The surface that the binder covered on its target, a putative GAF sensor protein from Acidobacteriota, was formed largely by loops, with helices and strands supplying the rest. It mixed exposed hydrophobic side chains with basic and polar ones. The binder was a helical minibinder of 63 residues. All structures and binding outcomes described here were estimated by computation, and none was measured.

The target sequence, which may be one domain of the protein: MLAASRIDEVRQAVAELAQAAPTARDLMQQMVKALHERMLKYNWVGFYLLEPGADPPVLVLGAFEGAMTPHTRIPLNQGICGAAASSGRTVVVDDVSKDPRYLACSLETKSEIVVPVFVQGKVVGELDIDSHFSSAFTLEHQELVQYCAMLVGTKLEASGR

The starting binder sequence: VDMDALLEEGSPEAVDRYLELAIRYFDEGDDAEFVRLLKKFLKKLPDSEFAPELREIVAKLEQ

Co-folded model of the target and the binder:
């Protein structure tokens, strides 16, 4: 009943951001800031978007909060981000040291979640969150992050941008 | 789970478990208990790889 009360507050905050934001780009910028600031274990938060027309397909880093990353362009056959985009499914890694797909960008990262962003049933990008803590992305957190990705997908569909 | 025992053990696995359990208090909105547990961690394991980040978190939550 009172479990995840901070999660409930953050869910409401991102819903309000989605209502107020004039574009999906603005929403993504505000959302990564809000998630990073409000959730202490969300140590890096970023969106990757599929580059239109790219062959082979590539994910390009957009809005993010957290440390700089060398992985600003990720082919779909690489990493946890590539796996999520290719499968169209949420990927949760409780311990990145045990996952050979992990593209190391920070020595401090211990767990990661990647959630695809859909527009009209097609993956157009993803929300990627790294944590310095192992097993950071329990079911309640997965549901929150999936909700965030859905808000962005809905905004992209409505605004086209 | 005996959180004091996890700190006494101090292995990488015990540290990860301690922090996982402590962070649940933050997720539930109990910042006071979370800070108390982080301070206990910092007293027992002041040289942990997590210590600099945990000190920053405590400072933010106590301001």

In the starting model, L19 and I23 of binder helix 2 lay against target F133, with I23 also reaching target K41. Binder F26, F34, I57 and L61 gathered around target L40, and F26 also met target R6. Binder D27 formed a salt bridge with target K41, a hydrogen bond with H141 and a backbone hydrogen bond with R6. Binder D31 paired with target R6, binder E49 and F50 met target K110, and binder E53 was hydrogen bonded to target N43 and H132. Each mutant was compared with the parent sequence, meaning the best design up to that point.

With E53D, the predicted interaction was undermined. In the parent sequence, E53 reached from binder helix 4 to hydrogen bond with target N43 and H132. Aspartate carries the same charge on a side chain shorter by a methylene group, and the mutant could not be placed reliably on the target. Its contacts were therefore unknown, but a reasonable inference was that the carboxylate needed the full reach of glutamate. The swap was discarded.

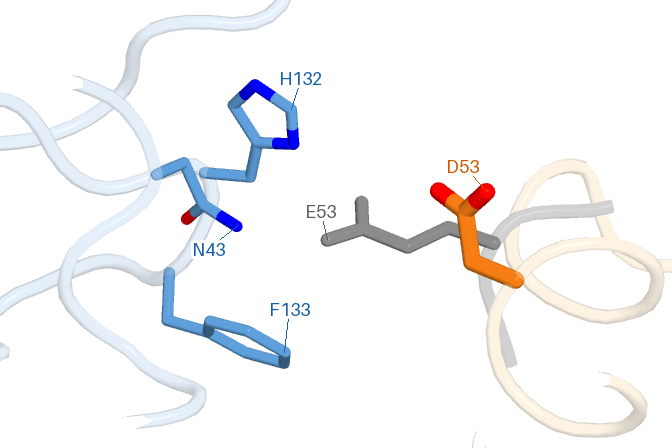
E53D beside target N43, H132 and F133, with the old side chain in gray, the new one in orange and target residues in blue. Each close-up shows one of several predicted models, with close polar atoms joined by dashes; a bond that most other predictions lack is treated as absent in the text.

Swapping in E20Y/F50W made the design a stronger predicted binder of the target. On binder helix 2, E20 had only grazed target S135, and Y20 made similarly faint contact with S134, S135 and T138. On helix 4, F50 had rested against target K110, whereas W50 lay against H132 and F133. The larger indole ring may have profited from these aromatic neighbors, although the gain could not be assigned to either swap alone. Both were carried into the new parent sequence.

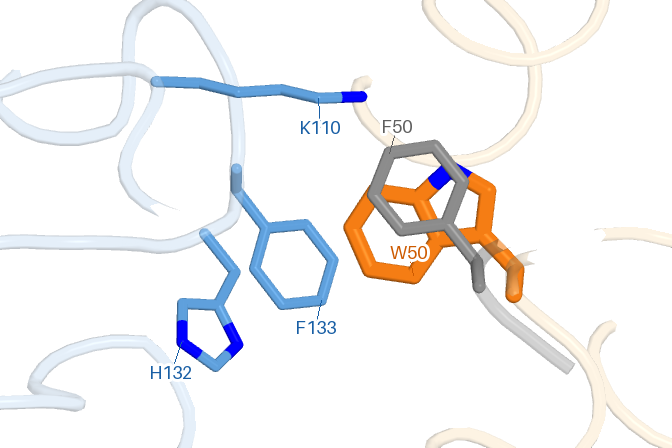
F50W with target K110, H132 and F133.

The model suggested that W50Y left affinity for the target higher than before. Tyrosine gave up the contact with target H132, stayed against F133, and both leaned on and hydrogen bonded to K110. Binder E49 regained its salt bridge with K110, while one from binder D16 was lost. Binder Y20 also settled against target T138, and binder E53 against F133. A ring tipped with a hydroxyl plausibly suited a site lying between an aromatic residue and a lysine, though the surrounding adjustments may have contributed. Y50 joined the parent sequence.

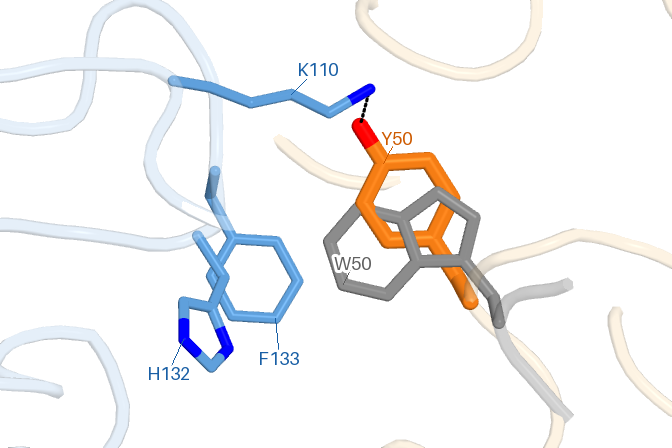
W50Y with target K110, H132 and F133.

The effect of I23W on this binder was a large rise in predicted affinity. In the parent sequence, I23 on helix 2 touched target L40, K41 and F133, and W23 touched the same residues. The benefit therefore probably came from fuller coverage, since a broad indole can bury more of a leucine, a phenyl ring and the aliphatic stem of a lysine than isoleucine can. Around target L40, binder L61 came into contact as F34 and I57 withdrew, and binder Y20 gained contact with target S135. W23 was carried forward with Y20 and Y50.

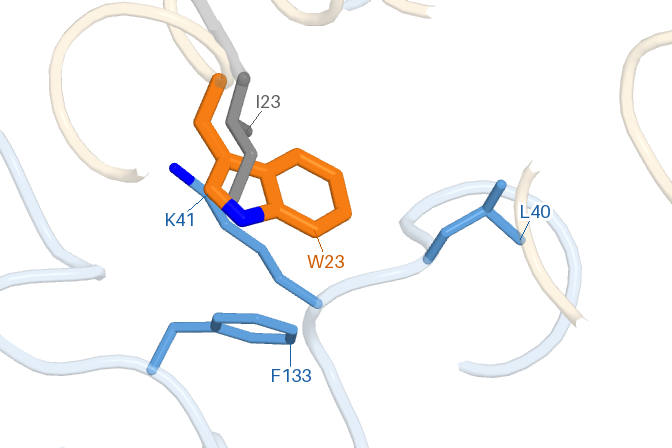
I23W with target L40, K41 and F133.

D31W/E53W was flagged for a large predicted loss of affinity. Binder D31, on helix 3, had formed a salt bridge with target R6, while E53 had hydrogen bonded to N43 and H132 and lain against H132 and F133. The mutant had no dependable binding geometry. Replacing both carboxylates with bulky rings presumably removed their polar pairings and may have crowded the interface, but the share of each swap was unresolved. Neither was kept.

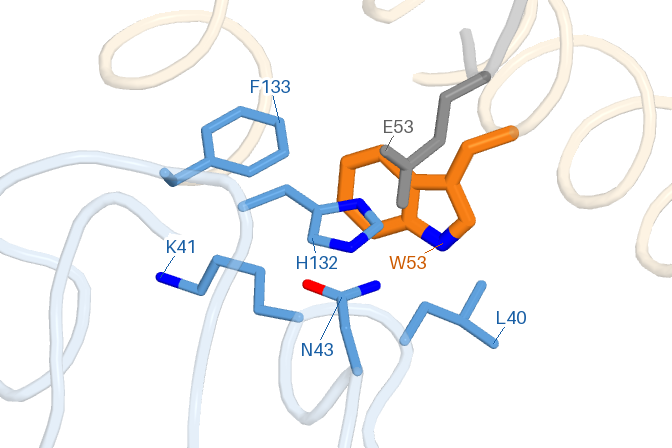
E53W with target L40, K41, N43, H132 and F133.

For predicted binding to the target, F26E was harmful. The F26 ring on binder helix 2 had lain across target R6, M39 and L40. Glutamate stayed against R6 and formed a salt bridge with it, but no longer covered M39 or L40. The backbone hydrogen bond between binder D27 and target R6 also disappeared, while binder I57 gained contact with target F133. The new charge pair apparently did not repay the lost hydrophobic cover and backbone bond, and F26 was retained.

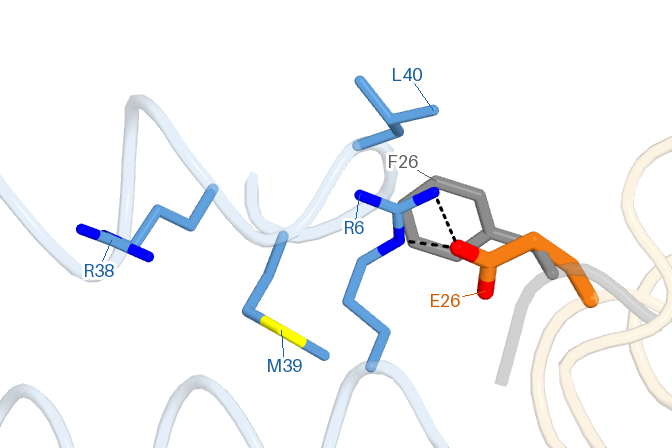
F26E with target R6, R38, M39 and L40.

Owing to L19Y/W23Y, the modelled interaction was severely weakened. Binder Y19 touched target F133, as leucine had. Y23 remained against target L40 and K41 and added a hydrogen bond to the L40 backbone, but lost the contact that tryptophan had made with F133. Binder I57 returned to L40, while the salt bridge from binder D27 to target K41 and the contact of binder Y20 with S135 were lost. The smaller ring at position 23 may have been unable to span the site, although a penalty from Y19 could not be excluded. The parent sequence was unchanged.

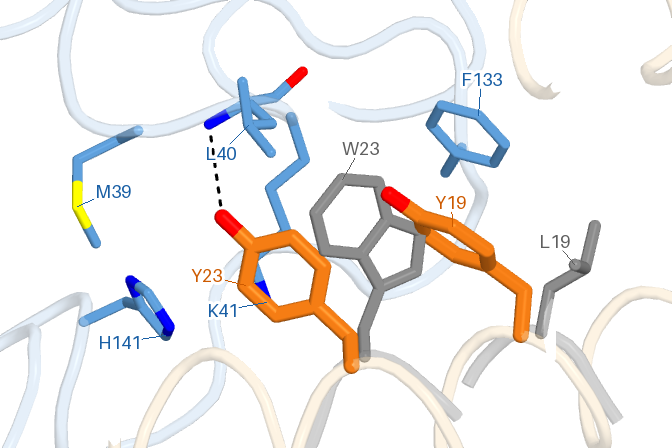
W23Y and L19Y with target M39, L40, K41, F133 and H141.

Introducing L19G/I57P left the design a much weaker predicted binder. Binder L19 had rested on target F133, whereas glycine made no lasting contact. Binder I57 had only brushed L40 and F133, and proline brushed L40 alone. The hydrogen bond from binder Y50 moved from target K110 to S134, binder E53 lost its bond to N43, and binder Y20 left S135. Glycine and proline both tend to destabilize helices, so disturbance of helices 2 and 4 may have compounded the loss of the leucine contact. The swaps were not separated, and both were dropped.

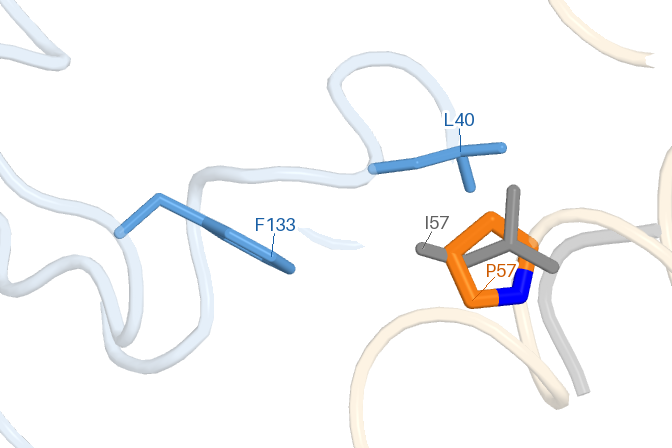
I57P with target L40 and F133.

According to the model, A59K left affinity about where it was. Position 59 lay on binder helix 4, but neither alanine nor lysine made sustained contact with the target. Both residues are comfortable in a helix, and the added charge evidently had no partner across the interface. The parent sequence kept A59.

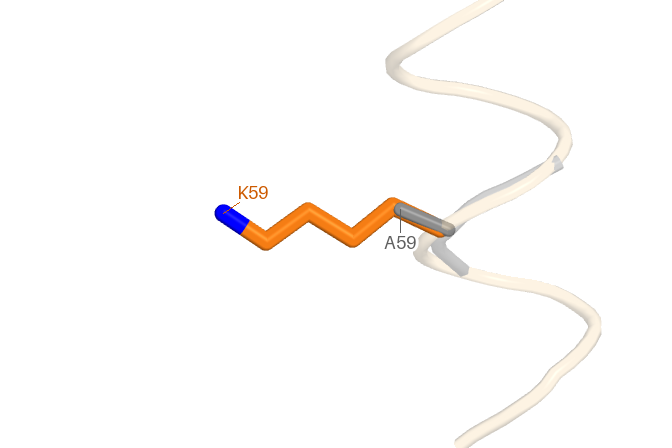
A59K, with no target residue near enough to be drawn.

What D27F did to this binder was to lower its predicted affinity sharply. D27, on helix 2, had formed a salt bridge with target K41 and a hydrogen bond with H141. Phenylalanine preserved the backbone hydrogen bond to target R6 and lay against R6, M39, K41 and H141, but could make neither side-chain bond. Binder Y20 also lost contact with target S135. Wider nonpolar contact thus seemed a poor substitute for a carboxylate between a lysine and a histidine, and the swap was rejected.

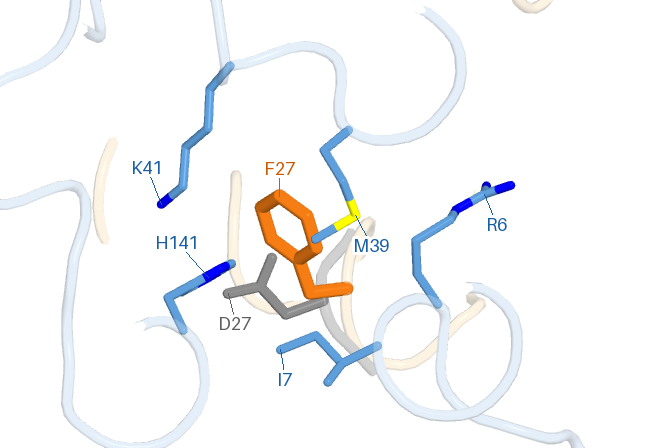
D27F with target R6, I7, M39, K41 and H141.

For W23F/E53R, the calculation flagged a steep fall in affinity. Binder F23 kept contact with target K41 and F133 but did not reach L40. R53 stayed against F133 and hydrogen bonded to the L40 backbone, abandoning the bonds that glutamate had made to target N43 and H132. The D27 salt bridge to target K41, the Y50 hydrogen bond to K110 and the Y20 contact with S135 were lost as well. Either the smaller ring or the charge reversal near a basic surface could have been responsible, and neither swap was adopted.

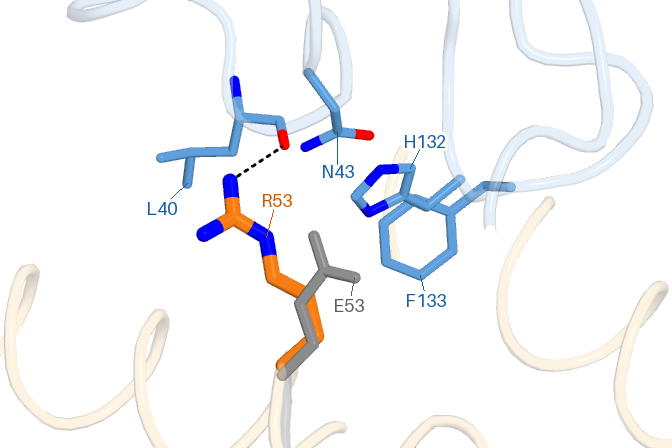
E53R with target L40, N43, H132 and F133.

For binding to the target, Y20R was predicted to be of little consequence. Binder Y20 had lain against target S135 and T138, whereas arginine only skimmed S134 and S135. The tyrosine contacts with this polar loop therefore appeared dispensable, and the loss of the S135 contact in earlier mutants was unlikely to explain their decline. Y20 remained in the parent sequence.

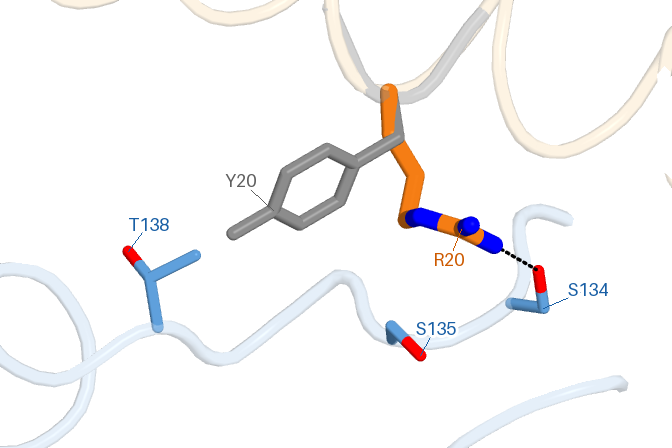
Y20R with target S134, S135 and T138.

With E9N in the binder, the predicted interaction was essentially undisturbed. This position lay on helix 1, and neither glutamate nor asparagine engaged the target in any consistent way. Removing a charge away from the interface seemed to matter little, and the swap was not carried forward.

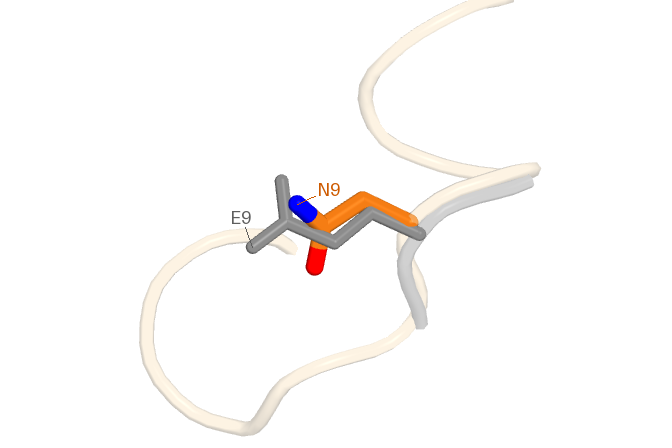
Binder E9N, with no target residue near enough to be drawn.

Swapping in G29K gave about as good a predicted binder as the parent sequence. G29, in the loop after binder helix 2, had made only glancing contact with target S5 and R6. Lysine lay against both and formed a salt bridge with E9 of the target. The backbone of binder F26 gained a hydrogen bond to R6, while binder Y50 lost its bond to K110. These changes may have offset one another, or a salt bridge at the rim may have been worth little. G29 was retained.

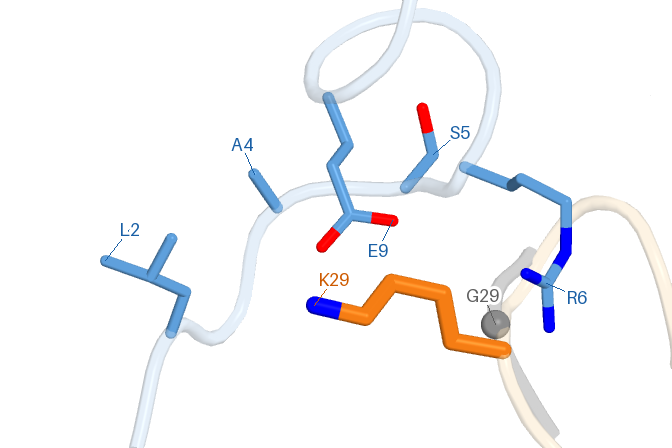
G29K with target L2, A4, S5, R6 and E9.

The model indicated that D31Q left affinity far lower than before. Binder D31 had paired with target R6, and with the longer, neutral glutamine no trustworthy arrangement of the complex emerged. This swap isolated position 31, and it suggested that the short acidic side chain helped anchor the binder at R6. That reading also fitted the earlier mutant containing D31W. The parent sequence kept D31.

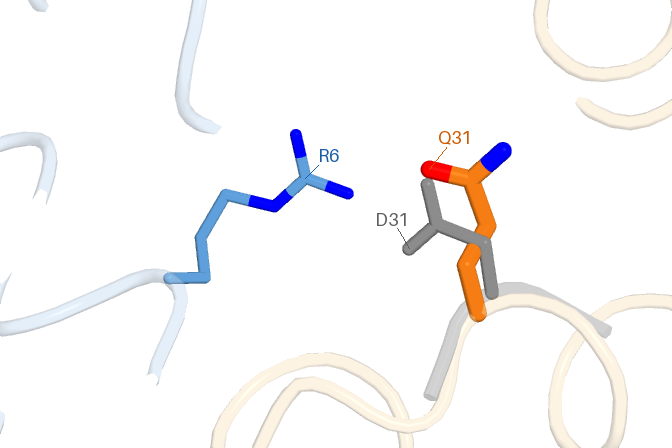
D31Q laid onto the pose of the parent sequence, with target R6.

The result of D27Q/E28A for this binder was a large drop in predicted affinity. Q27 kept the backbone hydrogen bond to target R6 and still touched and hydrogen bonded to H141, but the salt bridge with K41 was gone. Binder position 28 lay loosely beside target A4, S5 and R6 as either glutamate or alanine, and binder Y20 again left S135. As with D27F, the missing charge opposite K41 was the likeliest cause, although E28A was not tested alone. Both swaps were discarded.

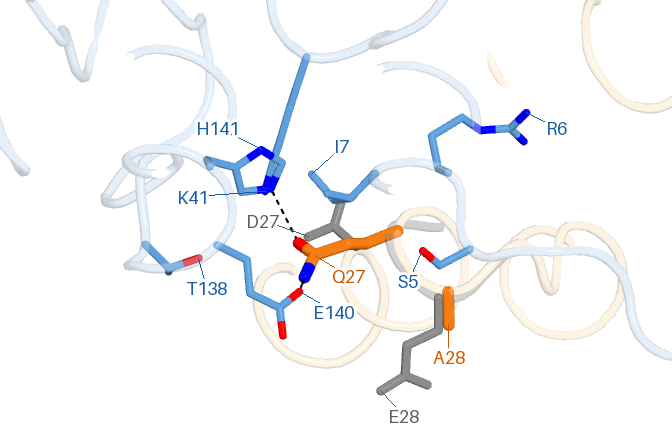
D27Q and E28A with target S5, R6, I7, K41, T138, E140 and H141.

E28R registered as making little difference to predicted affinity. Like glutamate, arginine at this position on binder helix 2 made only marginal contact with target A4, S5 and R6. Tolerance of a charge reversal here supported, without proving, the inference that D27Q had caused the preceding loss. The swap was not adopted.

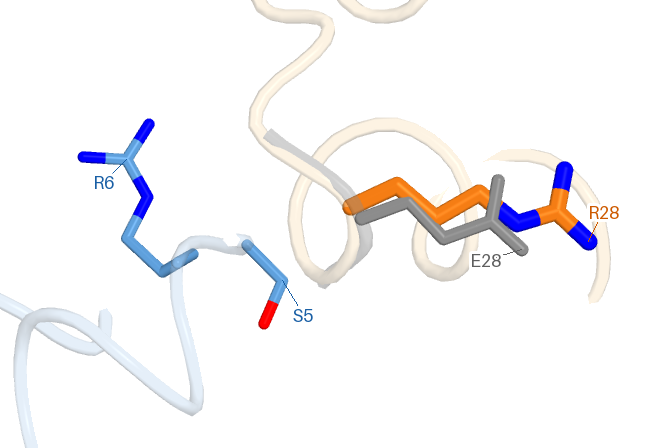
E28R with target S5 and R6.

The best design overall carried E20Y/I23W/F50Y. It was predicted to bind far better than the starting design, and its interface was modelled with confidence.

The final binder sequence: VDMDALLEEGSPEAVDRYLYLAWRYFDEGDDAEFVRLLKKFLKKLPDSEYAPELREIVAKLEQ

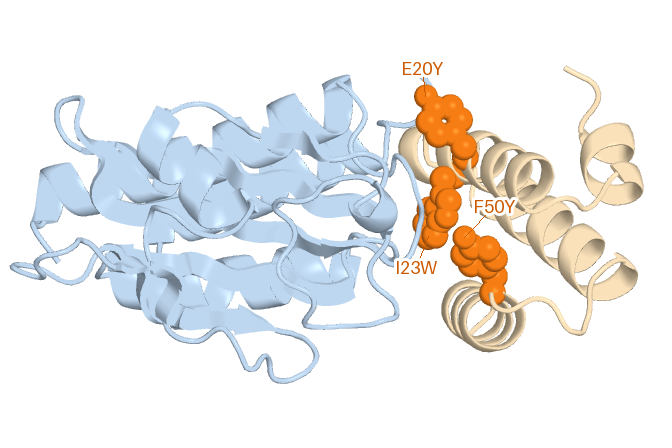
The whole final complex, with the target in pale blue, the binder in pale orange and the side chains that differ from the start as orange spheres.

Taken together, the predictions favored a binder that covered target L40 and F133 with hydrophobic side chains and met the surrounding basic and polar residues with well-placed carboxylates. Tryptophan was preferred at binder position 23, where it spanned target L40, K41 and F133. Phenylalanine at 26 covered R6, M39 and L40, and tyrosine at 50 lay between K110 and F133. Binder L19 and L54 against F133, and K60 and L61 against L40, completed the cover, though none was varied alone. The favored acids were aspartate at 27 for target K41 and H141, aspartate at 31 for R6, and full-length glutamate at 53 for N43 and H132, with binder E49 also pairing with K110. The predictions argued against neutralizing D27 or D31, shortening E53 or making position 26 acidic. Smaller rings at 23 and helix-breaking residues at 19 and 57 also fared poorly, although only in paired swaps. Binder positions 9, 20, 28, 29 and 59 tolerated the single swaps tried and appeared to offer the most freedom.